Q: The target is a GIY-YIG nuclease family protein from Roseivirga pacifica: MFFVYVLVSKVDLSTYVGFTSDLEARLKRHNAGETKSLRSKIPLVIAYYEAYRTQEMAIAREQELKKNRSAKERLFNRIFPNGPFV

The starting binder is a nanobody: QVQLVESGGGLVQAGGSLRLSCAASGYTVSDYFHGWFRQAPGKEREGVAAMYGRGGYTLYADSVKGRFTISRDKGKNTVYLQMDSLKPEDTATYYCAAGGDDDPGGNYDQWGQGTQVTVSS

A model of the two together, with the target as the first chain:
Amino acid sequence: MFFVYVLVSKVDLSTYVGFTSDLEARLKRHNAGETKSLRSKIPLVIAYYEAYRTQEMAIAREQELKKNRSAKERLFNRIFPNGPFV
Amino acid sequence: QVQLVESGGGLVQAGGSLRLSCAASGYTVSDYFHGWFRQAPGKEREGVAAMYGRGGYTLYADSVKGRFTISRDKGKNTVYLQMDSLKPEDTATYYCAAGGDDDPGGNYDQWGQGTQVTVSS
């Protein structure tokens, strides 16, 4: 199984989308500072993940979430609470 | 050119409520993502609530989840933090922050001056 995941930073509540074949190992590497762009945002937690049978499916989904704002917002509006407009 | 001005802080008894406002100028609030941060004396600044995207999805620190609500009013160009069931540990200077029309992982590059919230027992 190949996973597309969403992390949340406990420092600034930012999010990060990635893919991996091993969620636990990948999360540990992120929190060990191995991803340069995320070092200032540690600690990170997994907020969501999806599983795919093939690496190609997971990469395609990851790219969709990274490049298509509407696709990402549709997912995030389902997995995070919406704030009201007044 | 962008400015954020916080208001609504003050002294409140534990269990009480406050509503913080962050008046934005120089941009439209729906075009930016927003966060509320807090810093108590001797502690690091921490994210409390964030609102991203045009749909306005939200994220909260675990310590405030269920008690605090971030919202925005496009007509007033203002972002709010409704704080309910306040506890003494919520005592801090609260800052409003904003970042450009980025994906939710962007950097906050605009900051307010802060407003003090003090919760007494």
């Amino acid at each position: 199984m190949f996973f597309v995941y969403v992390l949340v930073s406990k420092v600034d509540l930012s999010t990060y989308v990635g893919f991996t074949s091993d969620l636990e190992a990948r999360l540990k590497r992120h929190n060990a500072g191995e991803t340069k762009s995320l070092r200032s945002k540690i600690p990170l937690v997994i907020a969501y993940y999806e599983a795919y049978r093939t690496q190609e499916m997971a990469i395609a989904r990851e790219q969709e979430l990274k490049k298509n704002r509407s696709a990402k917002e549709r997912l995030f509006n389902r997995i995070f609470p919406n704030g009201p407009f007044v | 050119q962008v400015q954020l001005v916080e208001s609504g802080g003050g002294l409140v008894q534990a269990g009480g409520s406050l509503r913080l406002s962050c008046a934005a100028s120089g941009y439209t609030v729906s075009d930016y993502f927003h966060g509320w941060f807090r810093q108590a004396p001797g502690k690091e600044r921490e994210g409390v609530a964030a609102m991203y995207g045009r749909g306005g999805y939200t994220l909260y620190a675990d310590s405030v989840k269920g008690r605090f609500t971030i919202s925005r009013d496009k007509g007033k160009n203002t972002v709010y933090l409704q704080m309910d069931s306040l506890k003494p540990e919520d005592t801090a200077t609260y800052y409003c922050a904003a970042g450009g029309d980025d994906d939710p992982g962007g950097n906050y590059d605009q900051w307010g001056q802060g407003t003090q919230v003090t919760v007494s027992s």

Numbering each chain sequentially, where do the two meet?

A: The binder's CDR2 lies against a hydrophobic patch of target residues Val8, Leu13, Phe76 and Phe80, and hydrogen-bonds to the backbone of the target's C-terminal tail. In CDR3, Asp101 and Asp103 form salt bridges with target Arg69 and Lys72. The framework meets the tail and the loop around target Asp12. All structures and binding effects here are computed, not measured, and may be mistaken.

Q: What does mutating binder Thr58 to Pro do?

A: Predicted binding is reduced. This CDR2 threonine hydrogen-bonds to the backbone of target Pro81 through both its backbone and its side chain. Proline has neither an amide hydrogen nor a hydroxyl, which may matter, but the variant has no reliable modelled pose.

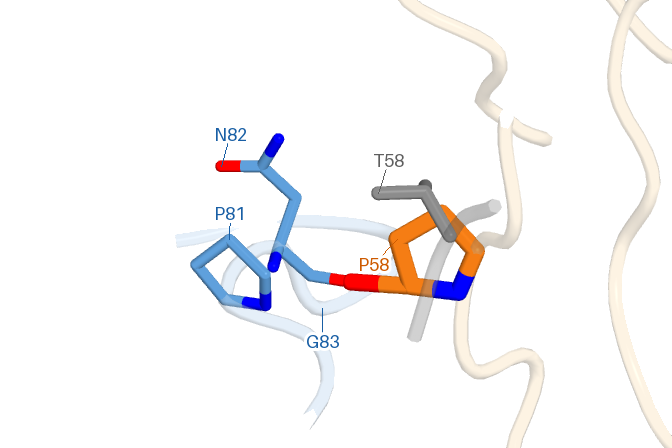
Thr58 to Pro near target Pro81, Asn82 and Gly83, with the old side chain gray, the new one orange and target residues blue. Throughout, dashed lines are the polar contacts of just the one model drawn; the text counts only contacts that most of the models share.

Q: And Thr58 to Asp?

A: This is also computed to be unfavorable. The binder's placement is uncertain, though a negative charge would plausibly sit poorly beside the tail's backbone carbonyls.

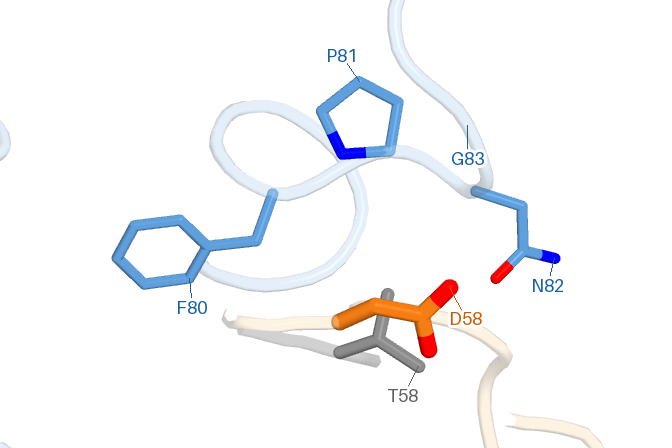
Thr58 to Asp beside target Phe80 through Gly83.

Q: What about its neighbor, Tyr57 to Lys?

A: Predicted binding is greatly reduced. The tyrosine rests against target Phe76, Asn77 and Phe80. Lysine's contacts cannot be assigned, but a flexible, charged chain is probably a poor substitute for a ring among aromatic residues.

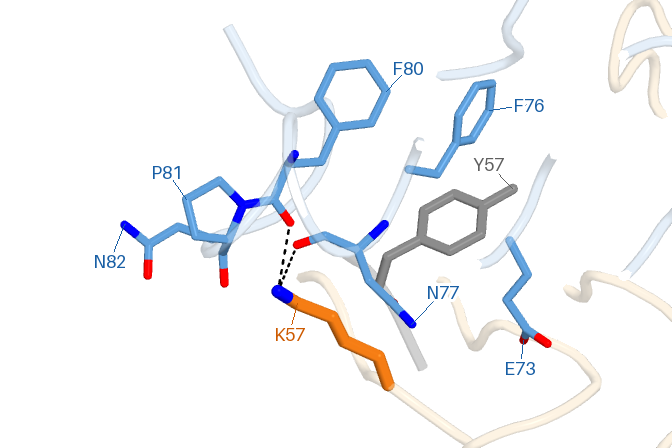
Tyr57 to Lys with target Phe76, Asn77 and Phe80.

Q: How does Leu59 to Phe fare, also in CDR2?

A: It is computed to be strongly unfavorable. Leucine nestles against target Val8 and Phe80. Phenylalanine is hydrophobic too, so its bulk and rigidity may be the trouble, although no dependable structure shows this.

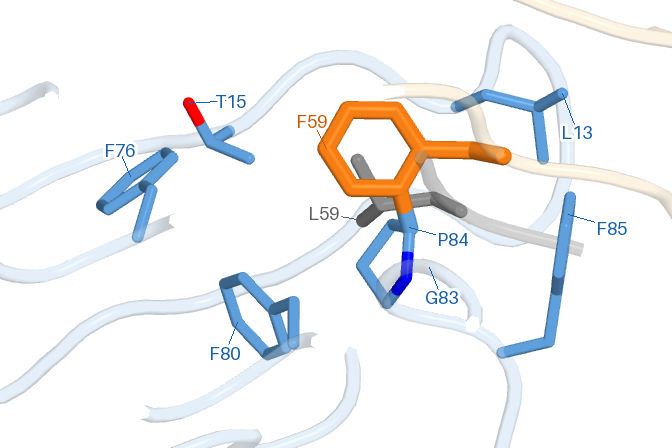
Leu59 to Phe among target Leu13, Thr15, Phe76 and Phe80.

Q: What happens with Gly56 to Asn?

A: Predicted binding is essentially unchanged, so glycine stays. Either residue at this CDR2 position makes a backbone hydrogen bond with target Gly83, which needs no particular side chain. Elsewhere, binder Tyr52 and Tyr57 gain packing against target Leu13 and Glu73, while binder Arg72 leaves target Phe85.

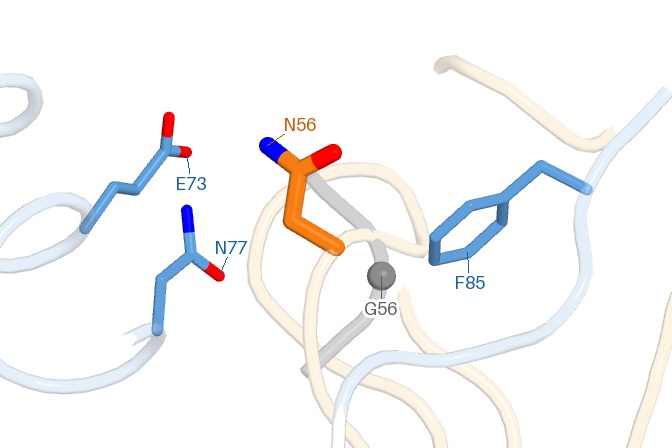
Gly56 to Asn with target Glu73, Asn77 and Phe85.

Q: And Leu59 to Val?

A: That mutation reduces predicted binding. Valine is a carbon shorter and may not reach target Val8 and Phe80 as leucine does, but the modelled complex is too uncertain to confirm it.

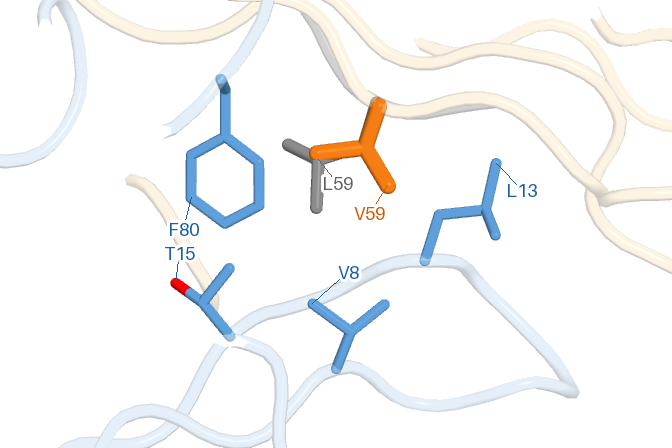
Leu59 to Val near target Val8, Leu13, Thr15 and Phe80.

Q: What about Thr58 to Asn?

A: It is computed to be about neutral, and threonine stays. Asparagine gives up the hydrogen bonds to target Pro81 and only grazes Phe80 and Gly83, while binder Met51 loses its contact with target Gly83. Those bonds therefore seem dispensable, suggesting that proline and aspartate suffer more from their geometry and charge, respectively.

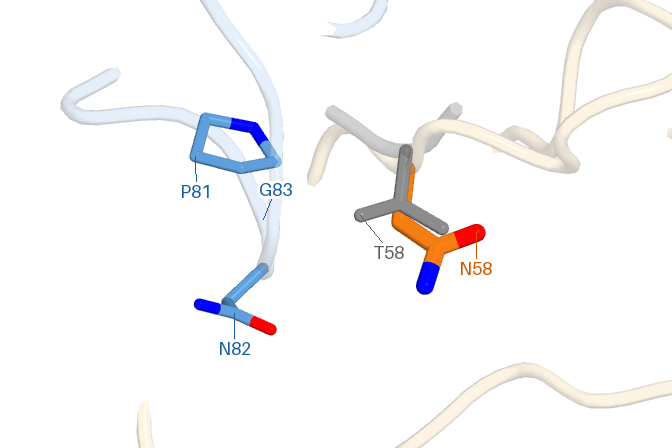
Thr58 to Asn beside target Pro81, Asn82 and Gly83.

Q: How does Tyr57 to Met compare?

A: Predicted binding is reduced, and no trustworthy pose emerges. The penalty is smaller than with lysine, so a hydrophobic chain may partly replace the ring against target Phe76 and Phe80.

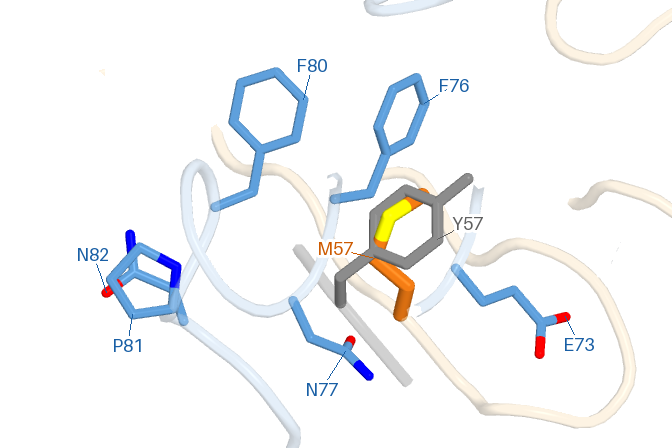
Tyr57 to Met with target Phe76, Asn77 and Phe80.

Q: What does Met51 to Gly do in CDR2?

A: Predicted binding is improved, making this the best design so far. Methionine leans on target Gly83, whereas glycine just brushes Phe85, and the contacts with the tail rearrange. Binder Gly56 switches its backbone hydrogen bond from target Gly83 to Phe85. Binder Thr58 loses its backbone pairing with target Pro81, but bonds to the Gly83 backbone and lies against Phe85. Binder Arg54 also loses a hydrogen bond to target Glu73. Removing the side chain may let the tail settle more comfortably.

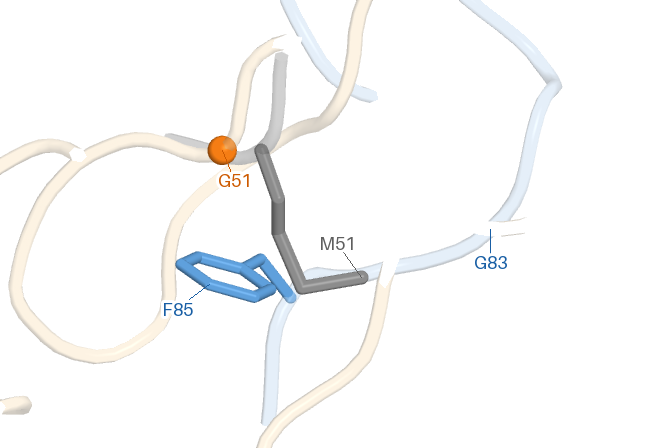
Met51 to Gly with target Gly83 and Phe85.

Q: With Gly51 in place, what does Thr58 to Pro do?

A: It is computed to be strongly unfavorable. Proline cannot supply threonine's side-chain hydrogen bond to target Gly83, and its ring may distort the binder's backbone beside target Phe85. Without a reliable pose, that remains an inference.

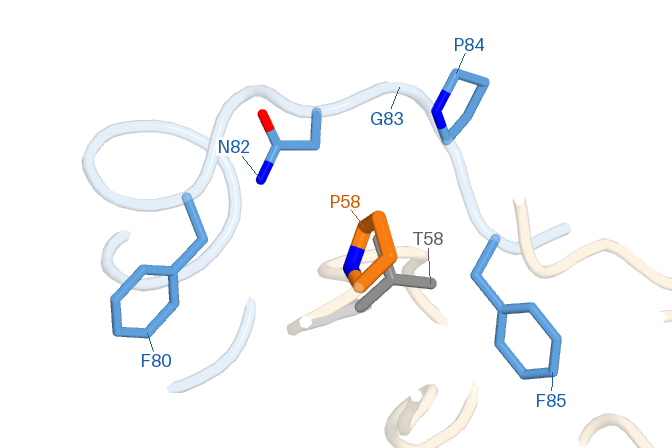
Thr58 to Pro near target Phe80, Gly83, Pro84 and Phe85.

Q: In CDR3, what about Tyr108 to Phe?

A: Predicted binding stays about the same, and tyrosine is retained. Its contact with target Asp12 becomes fainter with phenylalanine, but the hydroxyl apparently contributes little.

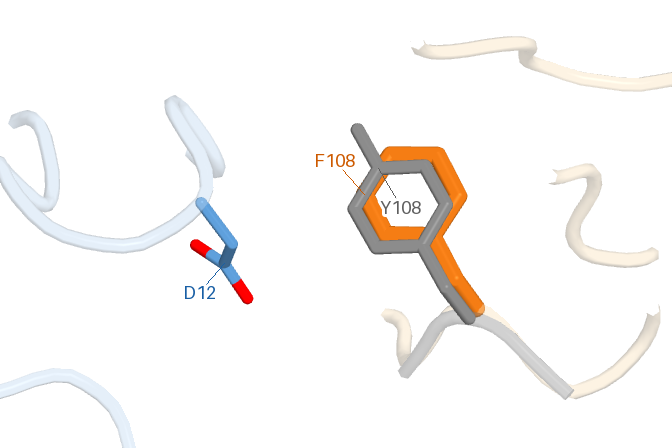
Tyr108 to Phe beside target Asp12.

Q: And Leu59 to Ile?

A: This is computed to be favorable and joins Gly51 in the best design so far. Leucine here contacts target Val8, Thr15 and Phe80, while isoleucine contacts Leu13 and Phe80. Farther away, binder Asp102 gains a salt bridge with target Arg69, and binder Asn107 a hydrogen bond to target Lys41. The same hydrophobic volume, branched differently, may seat the binder better.

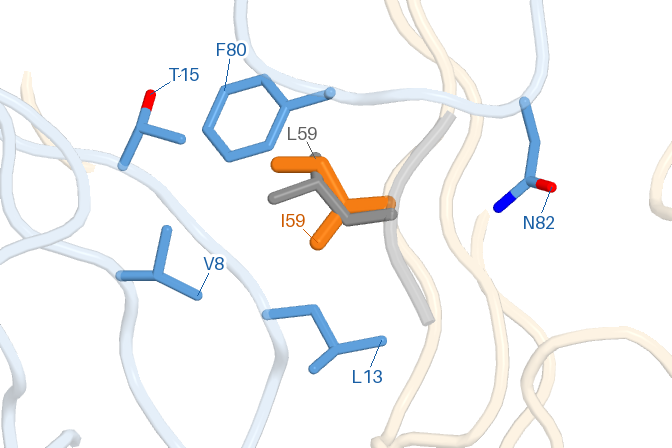
Leu59 to Ile among target Val8, Leu13, Thr15 and Phe80.

Q: What follows from Ile59 to Asp?

A: Predicted binding is sharply reduced. The variant cannot be placed with confidence, but replacing isoleucine against target Leu13 and Phe80 would probably sacrifice hydrophobic packing and bury a charge.

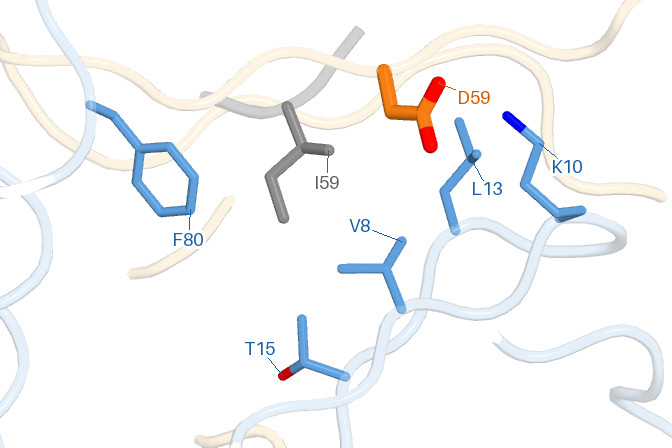
Ile59 to Asp with target Val8, Lys10, Leu13 and Phe80.

Q: How does Gly106 to Pro fare in CDR3?

A: It improves predicted binding and is carried forward. Glycine offers a backbone hydrogen bond to target Lys41, whereas proline sets its ring against Ser14. Binder His34 now meets target Phe85, and binder Tyr52 and Tyr57 gain hydrogen bonds to target Arg69 and Asn77, although binder Asp102 loses its salt bridge. Proline restricts the backbone and may hold the loop in a shape that suits the target.

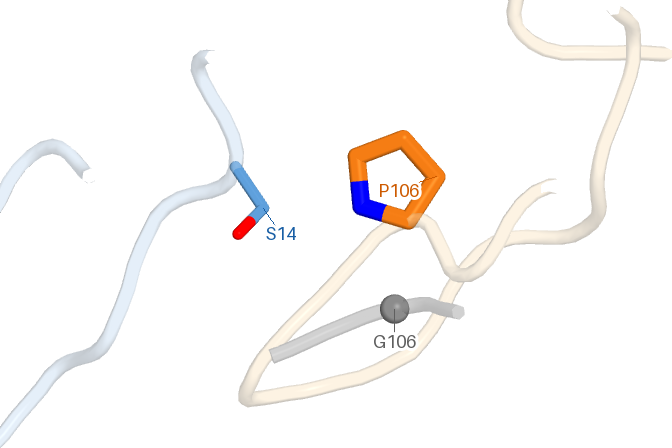
Gly106 to Pro beside target Ser14.

Q: What about Tyr108 to Lys?

A: The mutation is computed to be unfavorable. Tyrosine lightly touches target Asp12, while lysine finds no lasting partner despite its complementary charge. Contacts elsewhere shift both ways: binder Asp102 regains its salt bridge, for example, but the hydrogen bonds from binder Tyr52 to target Arg69 and binder Tyr57 to target Asn77 disappear. A nearby opposite charge does not guarantee a salt bridge.

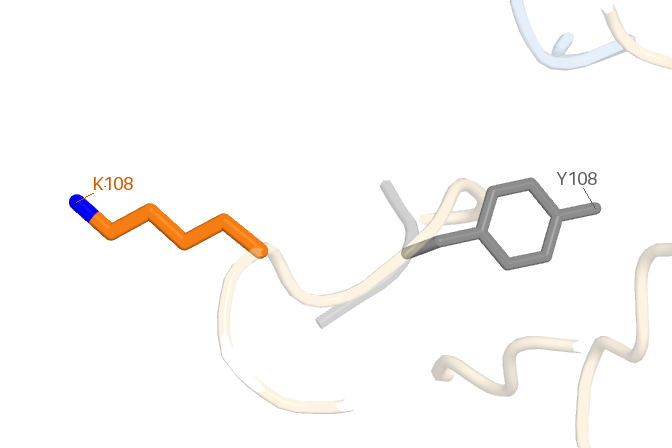
Tyr108 to Lys, with the old binder laid onto the new pose and no target residue near enough to draw.

Q: And Tyr108 to Trp?

A: Predicted binding is improved, and this variant becomes the best design so far. Tryptophan turns the glancing contact with target Asp12 into packing and a hydrogen bond to its backbone, probably because the indole combines a broad face with an NH donor. Binder Ile59 also reaches target Val8, while binder Tyr52 loses its bond to target Arg69.

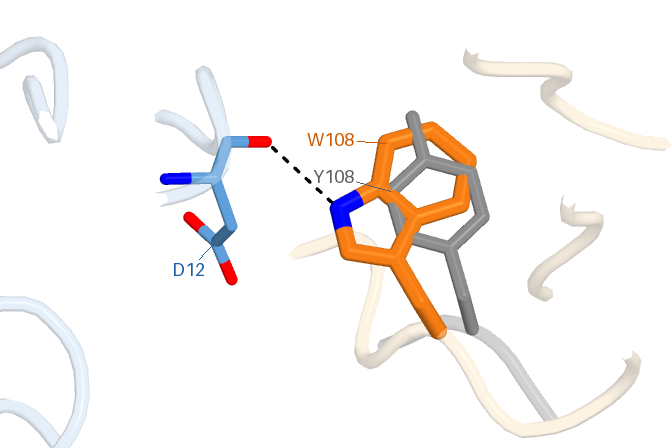
Tyr108 to Trp beside target Asp12.

Q: What does Pro106 to Leu do?

A: It greatly reduces predicted binding. In the best design so far, proline both contacts target Ser14 and makes a backbone hydrogen bond to Lys41, and leucine does the same, so local contacts do not explain the result. Elsewhere, binder Asp103 loses its packing against target Tyr16 and its bond to the Val17 backbone, and binder Tyr57 its bond to target Asn77. This suggests proline's value lies in shaping the loop.

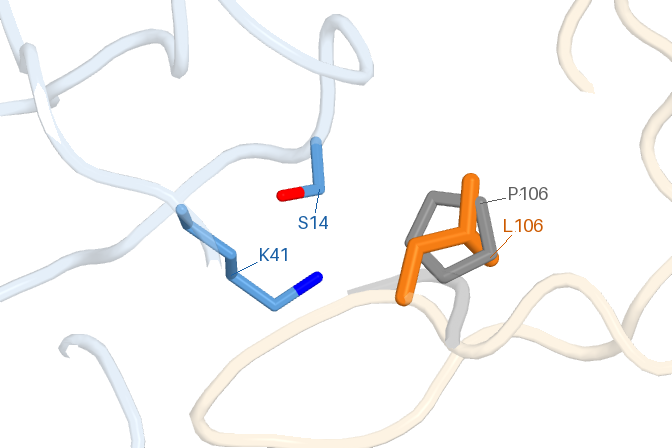
Pro106 to Leu with target Ser14 and Lys41.

Q: And Pro106 to Asp?

A: That too is computed to be strongly unfavorable. Aspartate only skims target Ser14 and Lys41. Binder Asp103 again loses target Tyr16 and Val17, and binder Asp101 loses a salt bridge with target Lys72, consistent with a loop that is less well positioned.

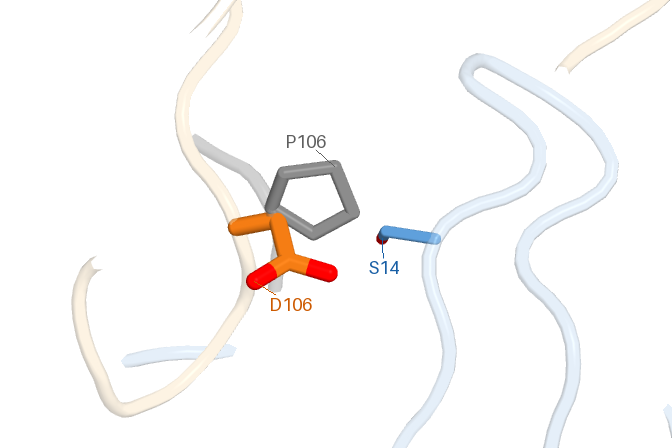
Pro106 to Asp beside target Ser14.

Q: What happens with Gly105 to Gln?

A: Predicted binding is reduced. This CDR3 glycine pairs its backbone with that of target Thr15, whereas glutamine makes only marginal contact with Ser14, Thr15 and Lys41. The same contacts of binder Asp101 and Asp103 vanish as in the previous variant. A side chain here may keep the loop from lying close to the target's strand.

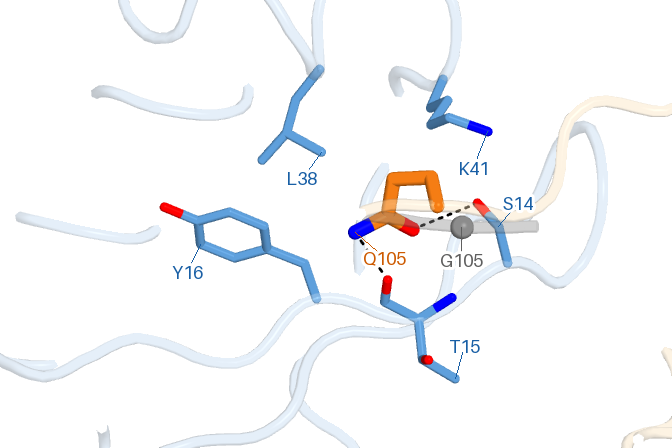
Gly105 to Gln near target Ser14, Thr15, Tyr16 and Lys41.

Q: Which design is best overall?

A: The one combining Met51 to Gly, Leu59 to Ile, Gly106 to Pro and Tyr108 to Trp. Its predicted binding is greatly improved over the start, and its interface is modelled with confidence.

Its sequence is: QVQLVESGGGLVQAGGSLRLSCAASGYTVSDYFHGWFRQAPGKEREGVAAGYGRGGYTIYADSVKGRFTISRDKGKNTVYLQMDSLKPEDTATYYCAAGGDDDPGPNWDQWGQGTQVTVSS

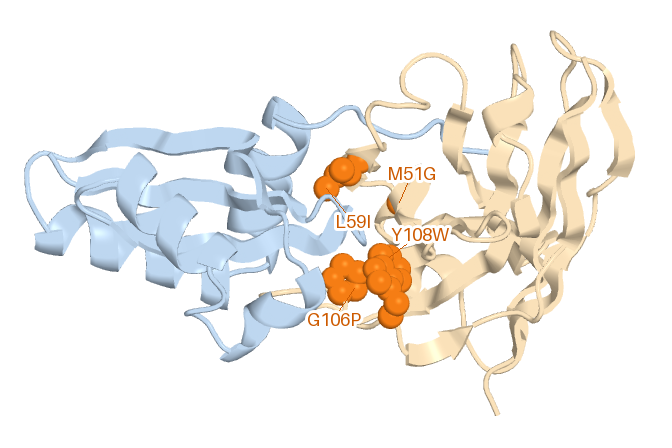
The whole final complex, with the target pale blue, the binder pale orange and side chains that differ from the start as orange spheres.

Q: What does this target want from a binder?

A: The predictions favor closely fitted hydrophobic residues in CDR2: a tyrosine at 57 against target Phe76, Asn77 and Phe80, and an isoleucine at 59 against target Val8, Leu13 and Phe80. Near the target's tail, they prefer glycine to methionine at binder position 51, and a neutral polar residue such as threonine at 58.

In CDR3, they favor a loop lying along the target's strand, with Gly105 pairing with target Thr15, Pro106 against target Ser14 and Trp108 on target Asp12. Binder Pro104 adds packing around target Tyr16, and binder Asp101 and Asp103 meet target Arg69, Lys72 and Lys66, although no mutation tests these three positions.

The predictions argue against lysine or methionine at binder position 57, proline or aspartate at 58, and a larger, smaller or charged residue at 59. In CDR3, they disfavor glutamine at 105, lysine at 108, and replacing Pro106, even with a residue that keeps its direct contacts.